Fitting a nanobody to the DUF2917 domain-containing protein of Inhella gelatinilytica

This site poses a problem of mixed chemistry. Its β-strands display tryptophans and valines among arginines, glutamates and aspartates, so a binder must cover nonpolar surface while leaving the neighboring charges a partner or access to water.

Target sequence: MLQPRQVWRHRVQRAEKLSVRSGRLWLTREGSLDAPAEDRVLEAGQALFLREGQDWVVEALRPAVFDLRG

Starting nanobody: QVQLVESGGGLVQAGGSLRLSCAASGFISNIVLLHWYRQAPGKEREWVAAIAYKGGYTHYADSVKGRFTISRDNAKNTVYLQMNSLKPEDTAVYYCNVNSAKPGEIANQYWGQGTQVTVSA

All structures and effects here are computed, and none is confirmed by experiment. Numbering is sequential along each chain and follows no antibody scheme. Target residues are always marked "target"; all others belong to the nanobody.

Of the three binding loops, CDR3 initially runs along target residues 5 to 9, CDR1 meets target V7, W26, V57 and E59, and CDR2 reaches target T28, E30 and A37 to D39. Each step mutates the parent, meaning the best design so far, and is judged against it.

1. Should Y57S with G104N be considered a gain-of-binding variant? Result: Yes, it is predicted to gain binding, and it becomes the parent. In CDR2, serine gives up tyrosine's contacts with target T28, A37 and E38, keeping only target D39. In CDR3, asparagine retains backbone pairing with target R9 and trades a hydrogen bond to target W8 for bonds to target H10 and the target R11 backbone. These may outweigh the losses, but neither mutation is isolated.

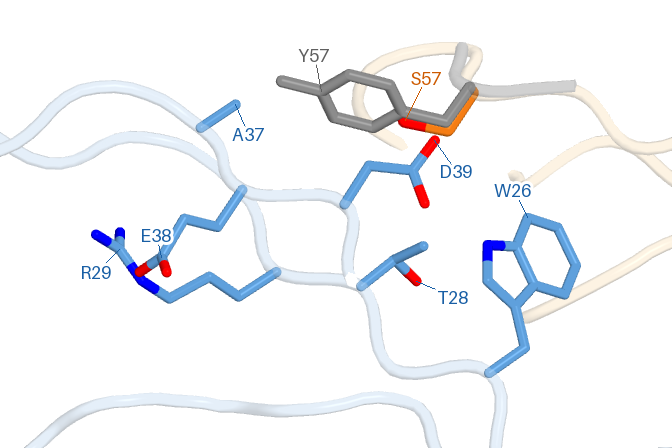
Y57S beside target T28 and A37 to D39, with the old side chain gray, the new one orange and target residues blue. Each close-up shows one of several predicted models, with close polar atoms joined by dashes; the text counts only contacts that most of the models share.

2. Does S57G with A107V give a binder at least as good as the parent? Result: No, its predicted binding falls far short. G57 only grazes target W26 and D39. In CDR3, V107 still touches target V7 but loses their backbone hydrogen bond, and the bonds from E105 to target R9 and N104 to target H10 also disappear. The branched valine may disturb the loop's strand pairing.

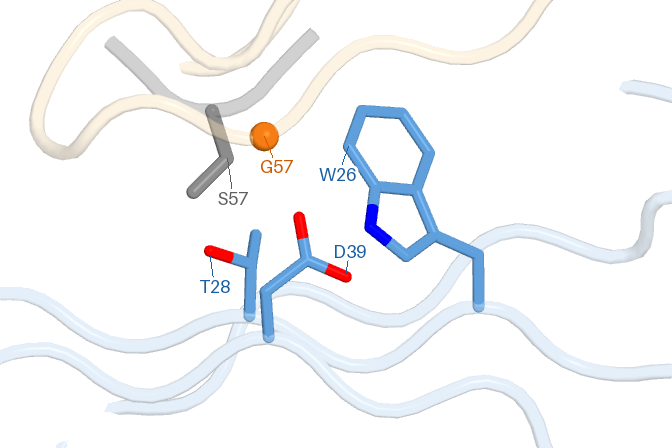
S57G with target W26, T28 and D39.

3. True or false: I106K would favor binding. Result: False; it is predicted to disfavor binding. This CDR3 isoleucine rests against target Q6 and W8, whereas lysine makes only glancing contacts there. A branched hydrocarbon probably suits the tryptophan surface better than a flexible, charged chain.

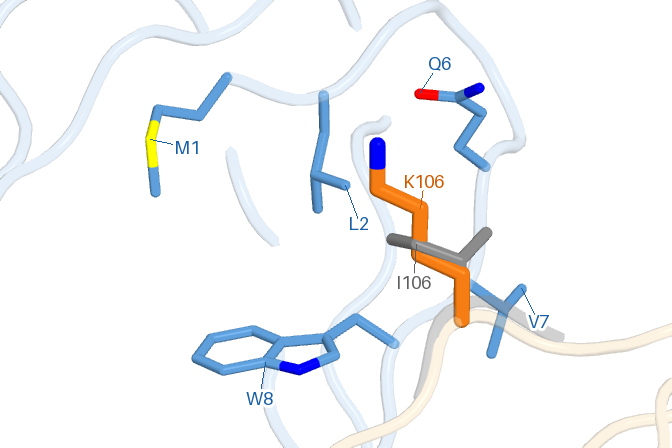
I106K with target Q6, V7 and W8.

4. Does N104W leave binding unchanged? Result: Yes, predicted binding is essentially unchanged, and the parent stays. Tryptophan keeps the bonds to the target R9 and R11 backbones and loses the one to target H10. It lies against target H10, R11 and Q13 while its backbone bonds to target W8, apparently an even exchange.

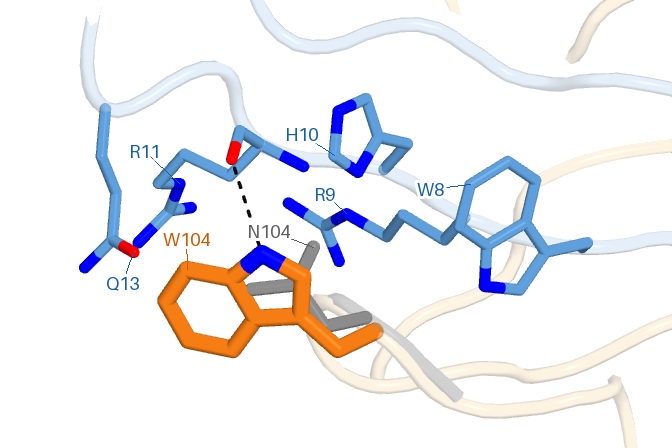
N104W with target W8 to R11 and Q13.

5. Is S57A predicted to bind the target more strongly? Result: No, it appears comparable and is not kept. Alanine touches target D39 as serine does, suggesting that the hydroxyl contributes little at this CDR2 position.

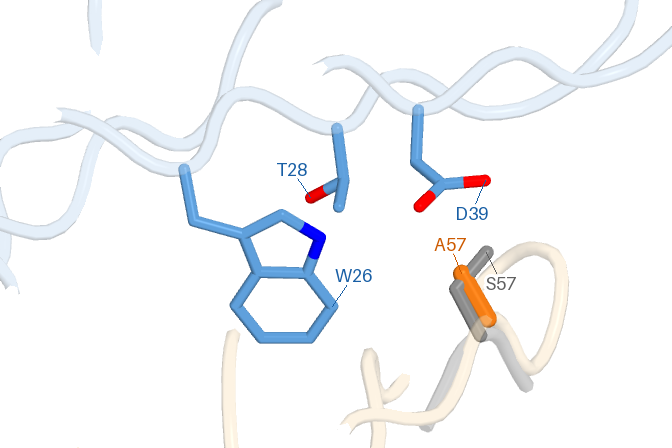
S57A with target W26, T28 and D39.

6. After K102R, how well is the nanobody expected to bind? Result: About as well as before, so lysine stays. Either side chain at this CDR3 position merely brushes target R9, and the positive charge is preserved, so little changes at the interface.

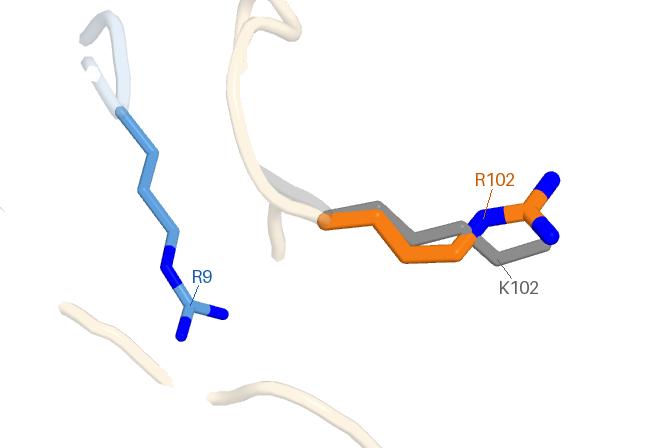
K102R with target R9.

7. Should P103W be considered a gain-of-binding variant? Result: No, it is predicted to lose binding. Tryptophan keeps proline's contacts with target R9 and R11 and adds target D55, but neighboring N104 no longer rests against target R11. Proline's ring restricts the backbone, and its hold on CDR3 may be worth more than extra surface.

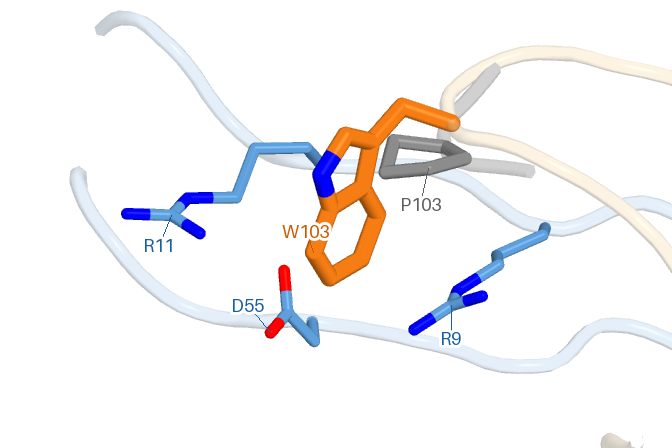
P103W with target R9, R11 and D55.

8. Does L33Y with H35R at least match the parent? Result: No, its modelled binding is far weaker. In CDR1, tyrosine gives up leucine's contacts with target W26 and E59 and hydrogen-bonds to target T28. Arginine meets target W26 and replaces histidine's hydrogen bond to target E59 with a salt bridge. The nanobody shifts, separating W47 from target R5 and K54 from target E30. Together, the larger side chains seem not to fit the original arrangement.

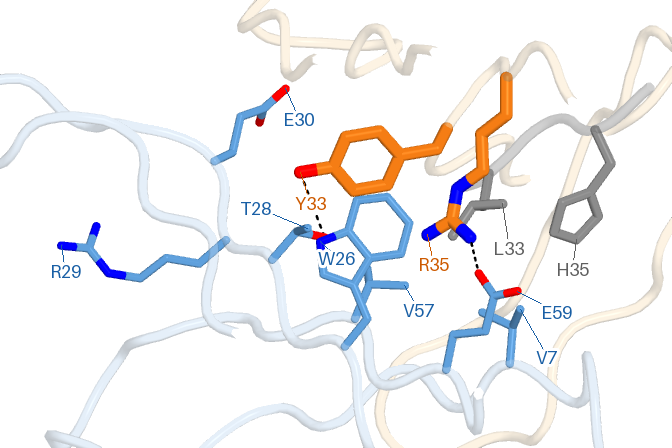
L33Y and H35R with target W26, T28, E30, V57 and E59.

9. True or false: A52V, K54Q and S57T together would favor binding. Result: False; predicted binding weakens. In CDR2, valine sits more closely against target W26 and T28, and threonine keeps the contact with target D39. Glutamine still touches target E30 but cannot form lysine's salt bridge. Crowding by the branched residues or the change at 54 could be responsible; their effects cannot be separated.

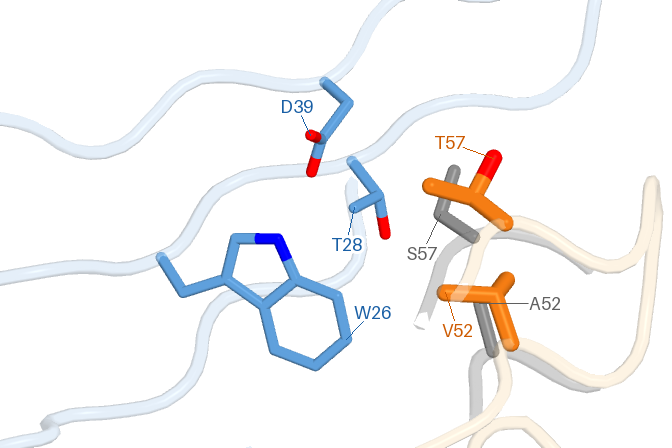
S57T and A52V with target W26, T28 and D39.

10. Does V32P with K54S leave binding unchanged? Result: No, predicted binding drops sharply. In the parent, V32 of CDR1 touches target V57 and K54 pairs with target E30. The variant cannot be placed reliably on the target, so no new contacts explain the loss. Proline may distort CDR1, but that is conjecture.

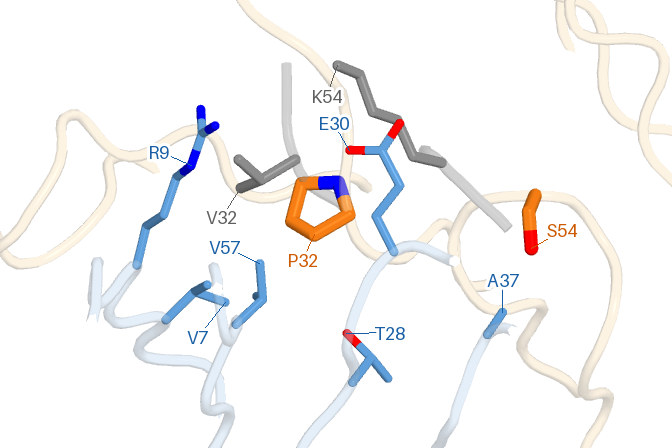
V32P and K54S with target T28, E30 and V57.

11. Is K54T predicted to bind more strongly? Result: No, it appears comparable, and lysine stays. Threonine loses the salt bridge to target E30, but hydrogen-bonds to target T28 and touches target R29, E30 and V57. H59 also gains a bond to target D39. The salt bridge thus seems replaceable when other contacts compensate.

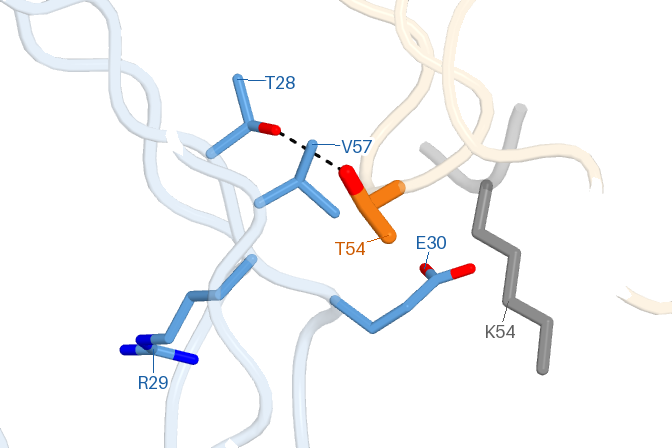
K54T with target T28, R29, E30 and V57.

12. After L33V, how well is the nanobody expected to bind? Result: Probably about as well as before; the parent stays. The shorter side chain touches target V7 in place of target W26, V57 and E59, and Q109 loses its bond to the target R5 backbone. The contacts do not explain why this costs so little.

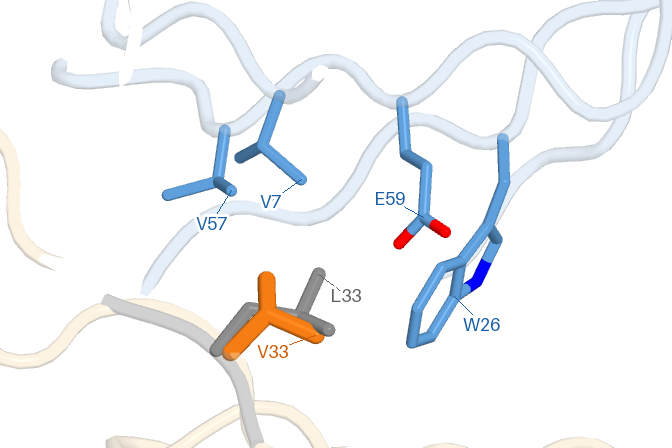
L33V with target V7, W26, V57 and E59.

13. Should L33I count as a gain-of-binding variant? Result: No, its predicted effect is neutral, and leucine stays. Isoleucine keeps the contacts with target W26, V57 and E59 and adds target V7. This largely nonpolar patch appears to accept leucine, valine and isoleucine about equally.

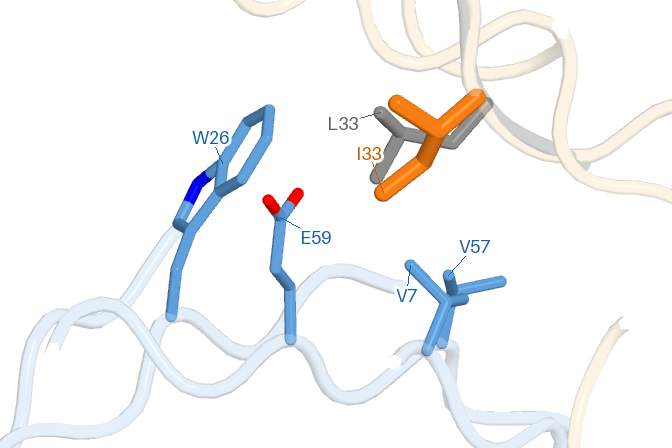
L33I with target V7, W26, V57 and E59.

14. Does K102Q clear the bar set by the parent? Result: Yes, it matches the parent's predicted binding but does not replace it. Glutamine, like lysine, only skims target R9. Removing a positive charge near an arginine might relieve repulsion, but this contact is probably too marginal to matter.

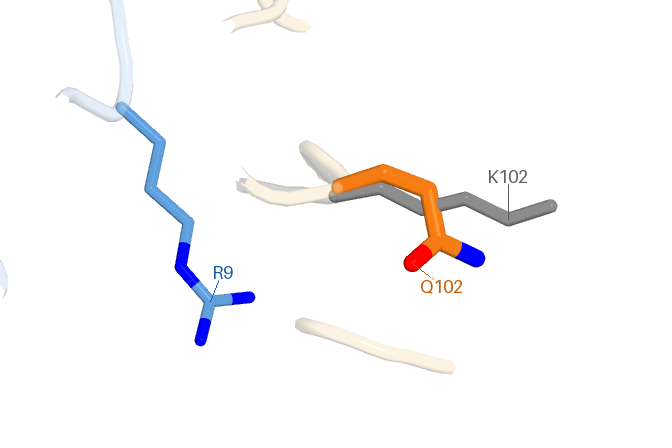
K102Q with target R9.

15. True or false: H59N would favor binding. Result: False; predicted binding is about the same, and histidine stays. Both residues lean on target W26 from CDR2, suggesting that this contact does not require a ring.

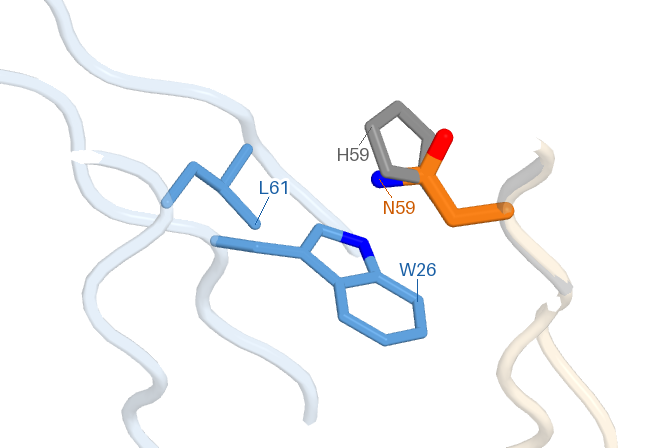
H59N with target W26 and L61.

16. Do Y53F, S57G and E105Q together leave binding unchanged? Result: No, predicted binding goes up, and this variant becomes the parent. Neither aromatic residue at CDR2 position 53 engages the target consistently. Glycine loosens the contact with target D39, which gains a hydrogen bond from H59. In CDR3, Q105 keeps glutamate's backbone pairing with target R9. These small differences do not clearly explain the gain, and no single mutation can take the credit.

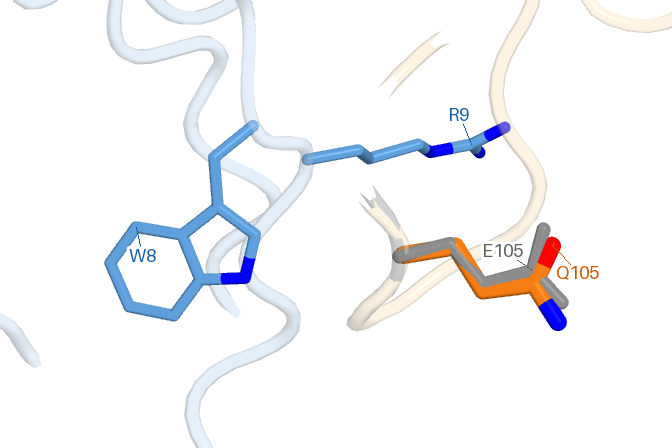
E105Q with target W8 and R9.

17. Is G56P predicted to bind more strongly? Result: Yes, it appears stronger and is kept. Glycine makes no lasting contact, whereas proline nestles against target A37, E38 and D39 and bonds through its backbone to target T28. K54 gains contact with target R9, while hydrogen bonds from H35 to target R5 and H59 to target D39 are lost. Proline plausibly stiffens CDR2 while covering surface that Y57 occupies in the starting design.

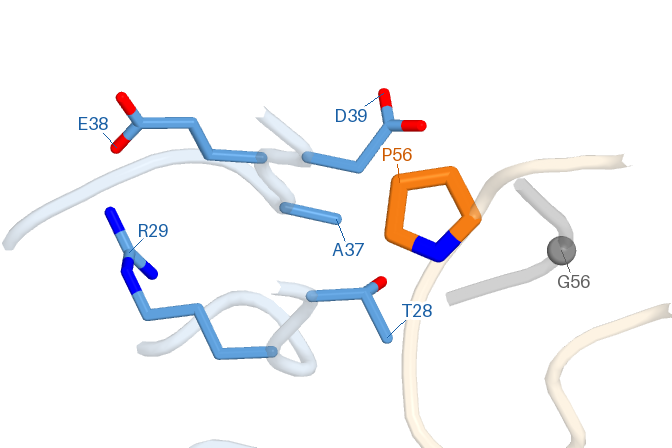
G56P with target T28, R29 and A37 to D39.

The best design carries Y53F, G56P, Y57G, G104N and E105Q, and its predicted binding is far better than that of the starting nanobody.

Final sequence: QVQLVESGGGLVQAGGSLRLSCAASGFISNIVLLHWYRQAPGKEREWVAAIAFKGPGTHYADSVKGRFTISRDNAKNTVYLQMNSLKPEDTAVYYCNVNSAKPNQIANQYWGQGTQVTVSA

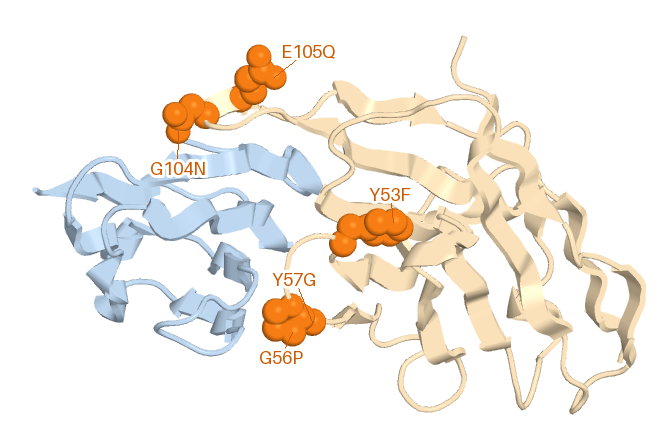
The final complex, with the target pale blue, the nanobody pale orange and side chains that differ from the start as orange spheres.

What does this target want from a binder? The predictions favor a CDR3 that pairs like a strand, with the backbones of 104 and 105 bonded to target R9 and that of 107 to target V7. Along it they favor proline at 103, asparagine or tryptophan at 104 reaching target H10 and R11, nonpolar isoleucine at 106 against target W8, and probably a small residue at 107.

In CDR1, the favored designs keep V32 against target V57, a medium aliphatic residue at 33 near target V7 and W26, and H35 bonded to target E59, while framework W47 covers target R5. In CDR2, the predictions favor proline at 56 against target A37 to D39, alongside small residues at 52 and 57. They accept lysine or threonine at 54, histidine or asparagine at 59, and lysine, arginine or glutamine at 102.

They argue against lysine at 106 and tryptophan at 103. Less certainly, because these come only in combinations, they disfavor valine at 107, proline at 32 and added bulk at 33, 35 or 52. Across this site, preserving backbone pairing and loop fit appears to matter more than adding a large side chain or a salt bridge.